# Refining a nanobody against a bacterial antidote protein

The target is a bacterial addiction module antidote protein, the antitoxin of a toxin–antitoxin pair. The site of interest is mostly helical, takes in some loop residues, and mixes hydrophobic and charged side chains.

Target sequence: MKHMTDYESDLHEWLKSPKNAAAYLNAVLEEGDKSAMLLALREVAQANGGMAAIAERSHVKRESLYQMLSKRGNPELTSLFNVLHGMGLTITIQPMQKVEA

Starting nanobody (VHH): QVQLVETGGGLVQPGGSLRLSCTASGFTLHSSIMNWVRQAPGKGLEWLSGIMRFGAGTYYADSVKGRFTISRDNAKNTLYLQMNSLQPDDTAVYFCAKWEYDYDSYDDLIPNGIWGQGTQVTVSS

Every structure and binding outcome here comes from computation rather than experiment. Residues are numbered sequentially along each chain, not by an antibody scheme, and belong to the binder unless marked as the target's.

## Trial 1: Y59F

Y59, in CDR2, only grazes target L11 and W14. The binder bearing Y59F is predicted to engage the target about as tightly as the starting design does.

Without the hydroxyl, the ring rests against target L11. Elsewhere, L109 gains contact with target Q46 while W99 loses target M4, so small changes may cancel. The starting design stays.

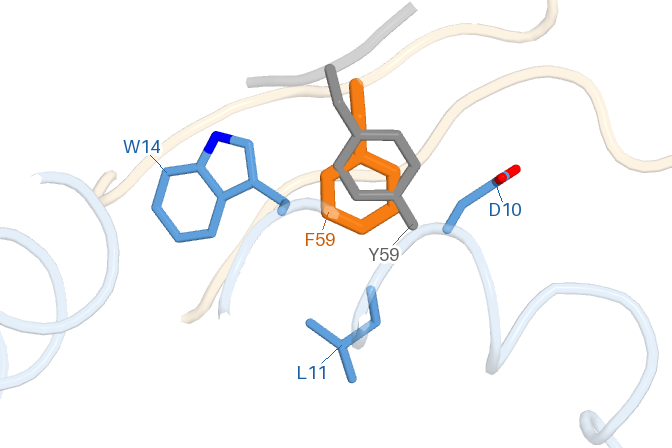
Y59F beside target D10, L11 and W14, with the old side chain gray, the new one orange and target residues blue. In every panel, a dashed line is a polar contact in that particular model; only those that persist from model to model count as bonds in the text.

## Trial 2: R53Y

R53, in CDR2, lies against target Y24, hydrogen-bonds to it and forms a salt bridge with target E43. What R53Y does to predicted binding is reduce it sharply.

The variant yields no reliable pose. Tyrosine cannot replace arginine's positive charge, so losing the salt bridge is a plausible cause. R53 is kept.

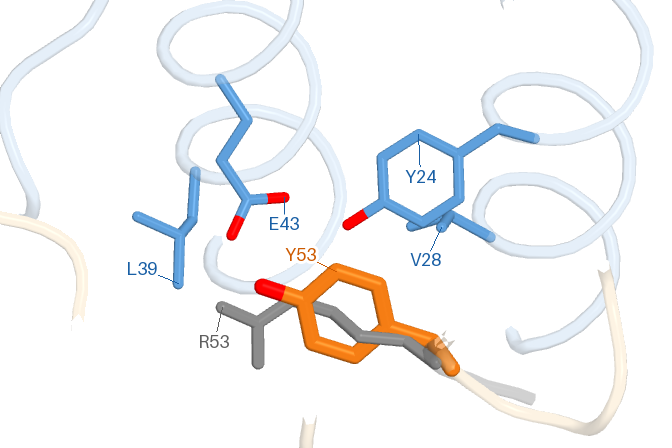
R53Y laid onto the earlier pose, with target Y24, V28, L39 and E43.

## Trial 3: F54N

F54, also in CDR2, sits against target V28, E31 and A36. The computed effect of F54N is to weaken binding greatly.

The complex cannot be modelled with confidence, but a small polar amide is probably a poor replacement for a ring covering nonpolar atoms. F54 stays.

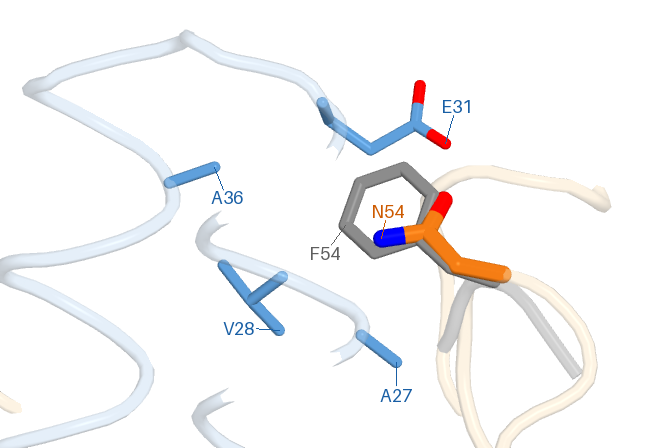
F54N laid onto the earlier pose, with target A27, V28, E31 and A36.

## Trial 4: M52I and F54Y

In CDR2, M52 contacts target L11, W14 and Y24, and F54 meets target V28, E31 and A36. When M52I and F54Y are introduced together, predicted binding is weakened.

No dependable pose emerges. Branched isoleucine may fit less well than flexible methionine, or the new hydroxyl may be hard to accommodate; the effects cannot be separated. Neither substitution is kept.

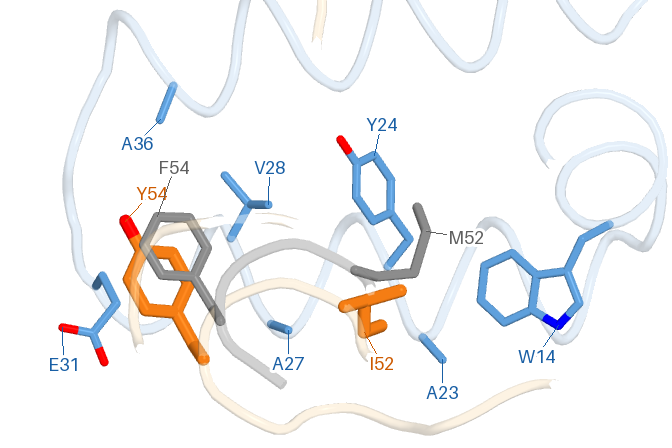
M52I and F54Y, with target W14, Y24, V28, E31 and their neighbours.

## Trial 5: L109K

L109, in CDR3, leans on target L39 and R42. With L109K, affinity is expected to stay about where it is.

The lysine finds no lasting partner, but Y101 picks up target Q46 and I110 picks up target E8. These contacts may compensate for the lost leucine. The starting design remains the best design so far.

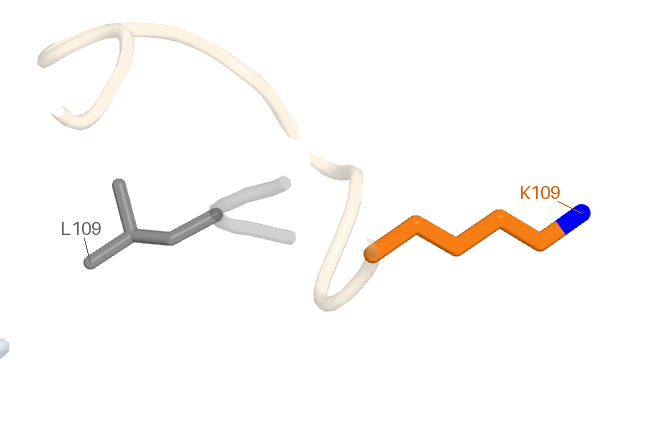
L109K, with the old binder laid onto the new pose and no target residue near enough to draw.

## Trial 6: H30R and G113D

H30, in CDR1, brushes target E31, and G113, in CDR3, scarcely reaches target M4. With H30R and G113D, the binder's modelled grip is tighter than before.

R30 forms a salt bridge with target E31, and D113 settles against target Y7. Arginine offers length and a dependable positive charge, while aspartate supplies a side chain where there was none. Either could explain the gain, and both are carried forward.

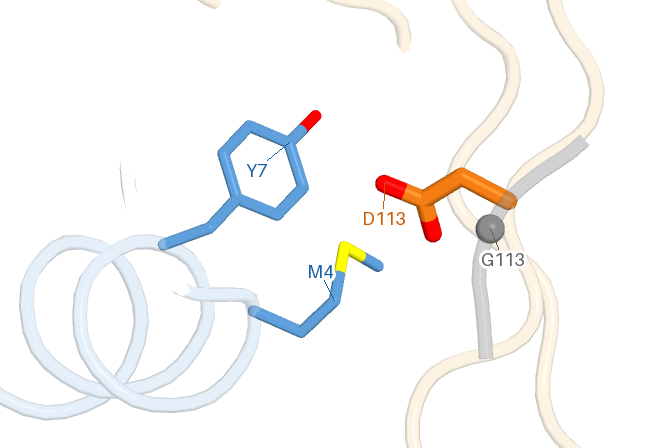
G113D, with target M4 and Y7.

## Trial 7: W99L

W99, in CDR3, presses against target Y7, E8 and L11. The binder bearing W99L is predicted to engage the target more tightly than the best design so far does.

L99 only skims target Y7 and L11, while Y59 now packs against target L11. Removing the bulky indole may let neighbouring residues seat better, though the leucine's own contacts do not explain the gain. W99L is carried forward.

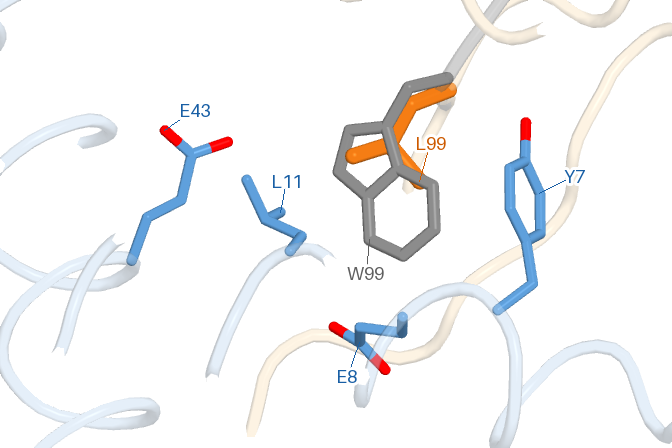
W99L, with target Y7, E8, L11 and E43.

## Trial 8: I33R

I33, in CDR1, lightly touches target L11, Y24 and E43. Relative to the best design so far, I33R reduces predicted binding by a large margin.

R33 contacts target L11 and forms a salt bridge with target E43, but the pose shifts. Despite further new contacts, V37, R53 and Y101 lose their packing against target Y7, Y24 and L39, respectively. Fitting in the long arginine probably costs more than its charge earns. I33 stays.

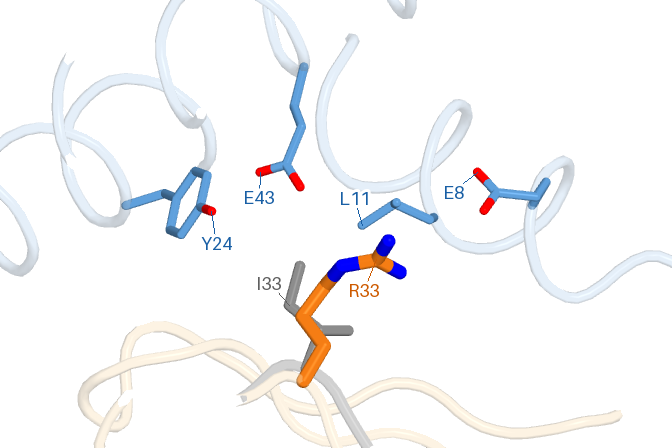
I33R, with target E8, L11, Y24 and E43.

## Trial 9: Y59F

In the current design, Y59 of CDR2 rests on target L11 and W14. What Y59F does to computed binding here is strengthen it greatly.

F59 keeps both contacts and adds target D10. The same substitution made little difference in trial 1, when the tyrosine hardly reached the target. With the ring now seated against hydrophobic residues, shedding its polar hydroxyl plausibly matters more. Y59F is carried forward.

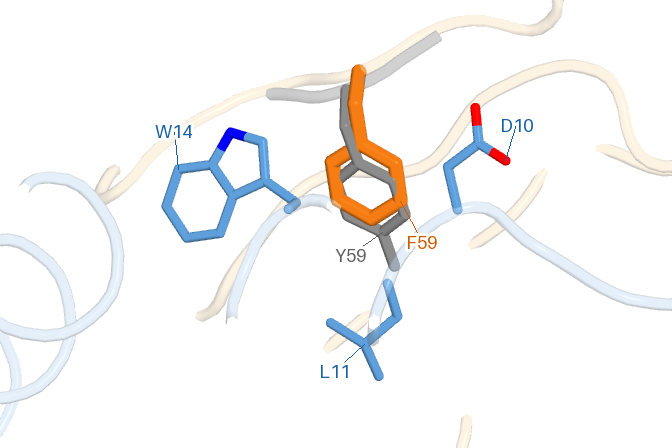
Y59F, with target D10, L11 and W14.

## Trial 10: F54N

F54 of CDR2 now covers target V28 and E31. When F54N is introduced into the best design so far, predicted binding is severely weakened.

N54 barely reaches target E31, the pose shifts, and R30 loses its salt bridge. New packing by W47 and M52 apparently cannot compensate. Together with trial 3, this suggests that the ring anchors this part of the interface. F54 is retained.

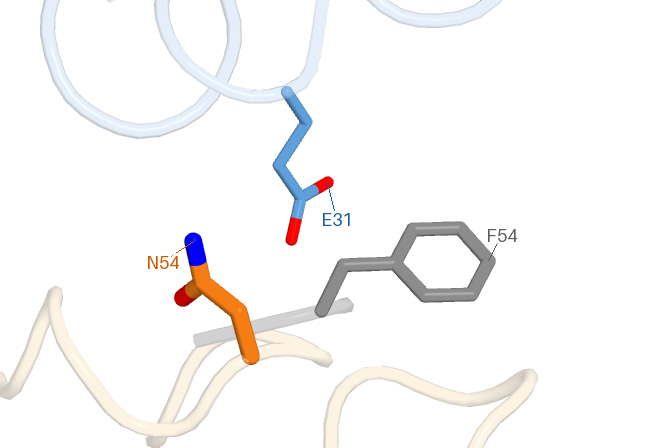
F54N and target E31, with the old binder laid onto the new pose.

## Trial 11: R30N

R30, in CDR1, pairs with the negative charge of target E31. With R30N, affinity is expected to decrease.

The shorter, neutral asparagine makes no stable contact, and the other contacts are unchanged. This single substitution suggests that the salt bridge itself contributes. R30 stays.

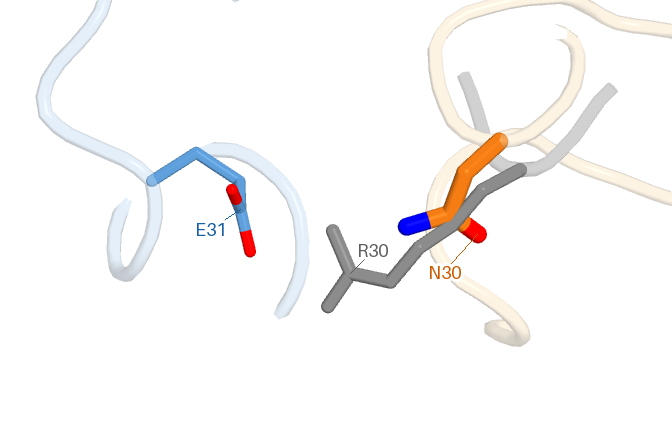
R30N, with target E31.

## Trial 12: R30G and F59Y

R30 of CDR1 bridges to target E31, and F59 of CDR2 lies on target D10, L11 and W14. With R30G and F59Y, the modelled grip is far looser than before.

G30 has no steady partner, and Y59 keeps target D10 and L11 but loses target W14. A few contacts form elsewhere, yet trials 9 and 11 suggest that both substitutions hurt, in unknown proportions. Neither is kept.

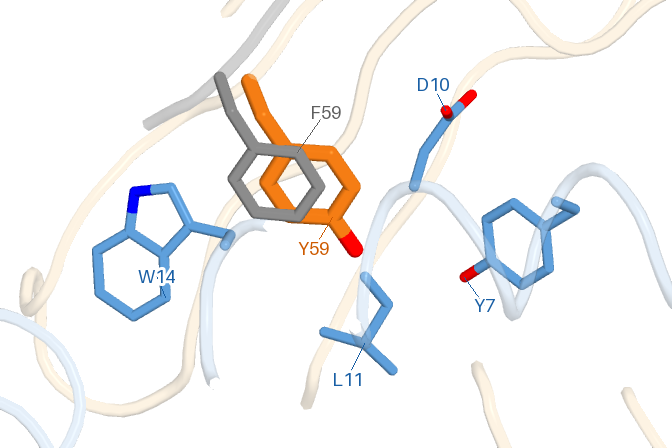
F59Y, with target Y7, D10, L11 and W14.

## Trial 13: F54K and Y101N

F54 of CDR2 contacts target V28 and E31. Y101, in CDR3, packs against target L39 and E43 and hydrogen-bonds to the latter. The binder bearing F54K and Y101N is predicted to engage the target much less tightly than the best design so far does.

K54 touches target E31 and makes a backbone hydrogen bond with it, while N101 only grazes target L39, E43 and Q46. The binder shifts and the R30 salt bridge breaks. Lost aromatic packing is a likely cause, but neither substitution can be blamed alone. Both are dropped.

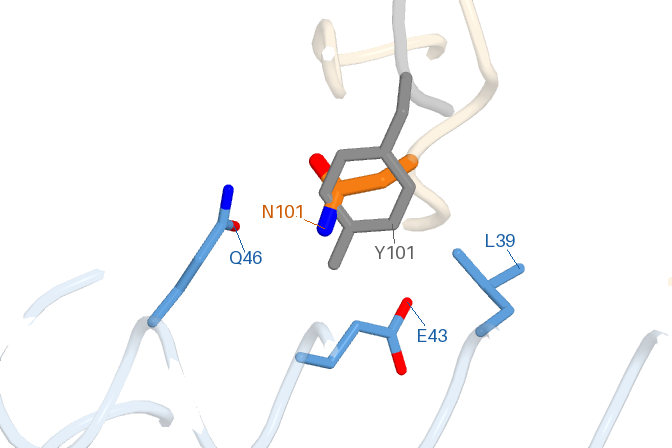
Y101N, with target L39, E43 and Q46.

## Trial 14: F54V

F54V puts a smaller hydrophobic side chain where the CDR2 ring meets target V28 and E31. Relative to the best design so far, it reduces predicted binding sharply.

V54 keeps both contacts and adds target A27. However, I33 loses target L11, F59 loses target D10, and D107 loses its salt bridge with target R62. Hydrophobicity alone seems insufficient: the ring's size and shape may position the wider interface. F54 stays.

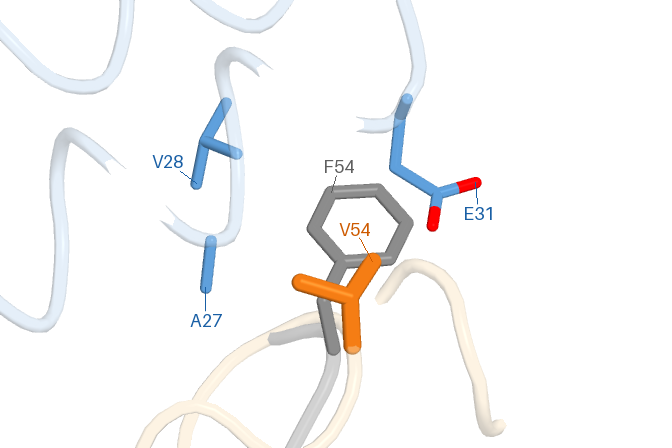
F54V, with target A27, V28 and E31.

## Trial 15: N112R

N112, in CDR3, has no persistent contact with the target. The computed effect of N112R is to weaken binding.

R112 has none either. D107 switches its salt bridge from target R62 to target R42, D108 gains target Y66, and L109 loses target E43. These mixed changes do not clearly explain the result, though an indirect effect on the loop is possible. N112 is kept.

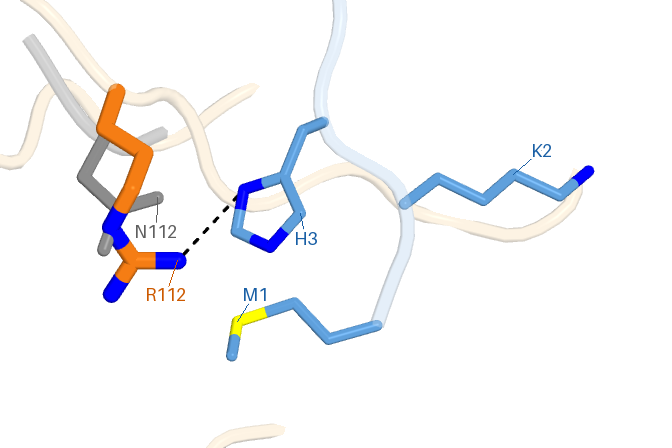
N112R, with target M1, K2 and H3.

## Trial 16: L109H

L109 of CDR3 now nestles against target L39, R42 and E43 and makes a backbone hydrogen bond with target Q46. When L109H is introduced, predicted binding is greatly weakened.

H109 holds no steady contact, and Y101 loses its hydrogen bond to target E43. A polar ring probably suits target L39 and the neighbouring side-chain stems poorly. Lysine was tolerated in trial 5, perhaps because the leucine was then less involved and its neighbours compensated. L109 stays.

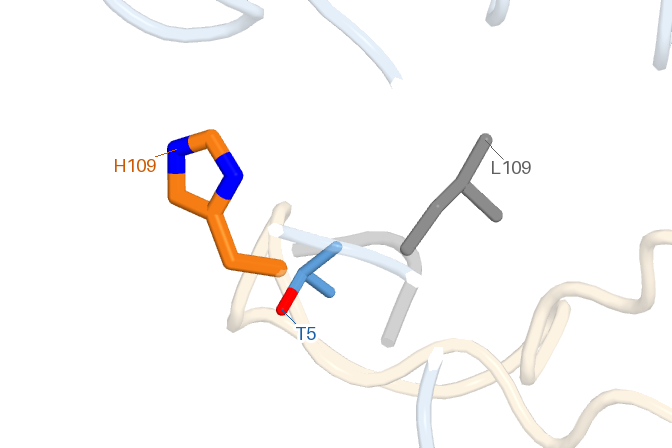
L109H and target T5, with the old binder laid onto the new pose.

## Trial 17: L109E

L109E places an acidic side chain where the same leucine meets target L39, R42, E43 and Q46. With this substitution, affinity is expected to fall steeply.

E109 forms no lasting contact, even with the positively charged target R42. The pose shifts, and Y101 lets go of target L39 and E43. At this stage, nonpolar packing appears to matter more than a possible charge pair. The substitution is dropped.

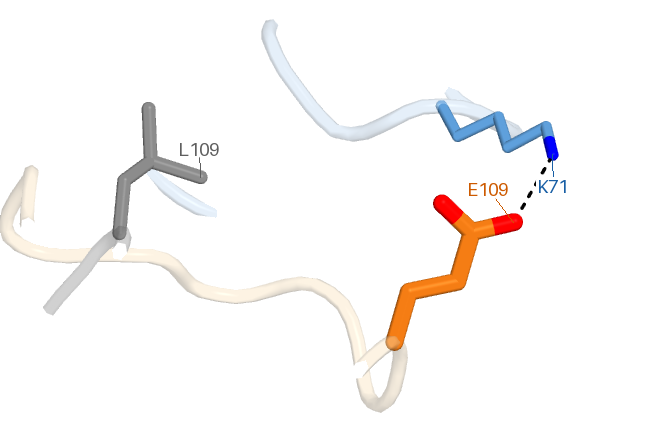
L109E and target K71, with the old binder laid onto the new pose.

## The final design

The best design overall comes from trial 9 and carries H30R, Y59F, W99L and G113D. It is predicted to bind far better than the starting nanobody, and its interface is modelled with confidence.

Final sequence: QVQLVETGGGLVQPGGSLRLSCTASGFTLRSSIMNWVRQAPGKGLEWLSGIMRFGAGTFYADSVKGRFTISRDNAKNTLYLQMNSLQPDDTAVYFCAKLEYDYDSYDDLIPNDIWGQGTQVTVSS

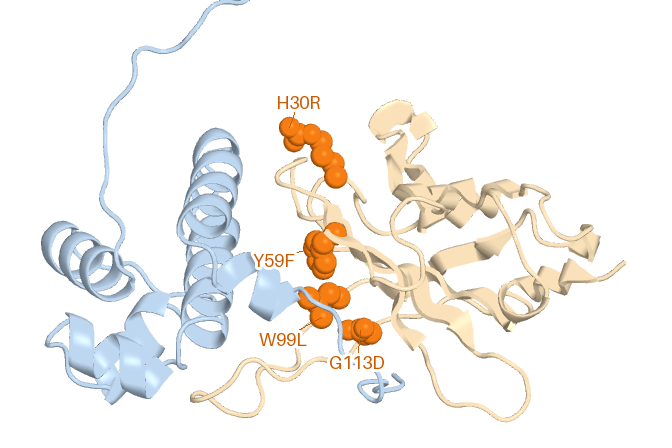
The whole final complex, with the target pale blue, the binder pale orange and side chains that differ from the start as orange spheres.

## What this target wants from a binder

The predictions favor hydrophobic packing supported by well-placed charges. In CDR2, they favor phenylalanine at 54 against target V28 and E31, and at 59 once that ring sits on target L11 and W14. Arginines at 30 and 53 complement target E31 and E43, respectively. In CDR3, leucine is favored over tryptophan at 99, and over histidine or glutamate at 109, beside target L39.

Other positions contribute in the model but were never changed alone. M52 lies on target L11, W14 and Y24, Y101 hydrogen-bonds to target E43, and D113 hydrogen-bonds to target Y7. Framework V37, L45, W47 and W115 cradle the target loop around M4 and Y7.

The predictions argue against a smaller or polar residue at 54, removing the charge at 30 or 53, and adding arginine at 33 or 112. They favor preserving the overall fit over gaining any single contact, and positions 59 and 109 suggest that a side chain's value depends on the design around it.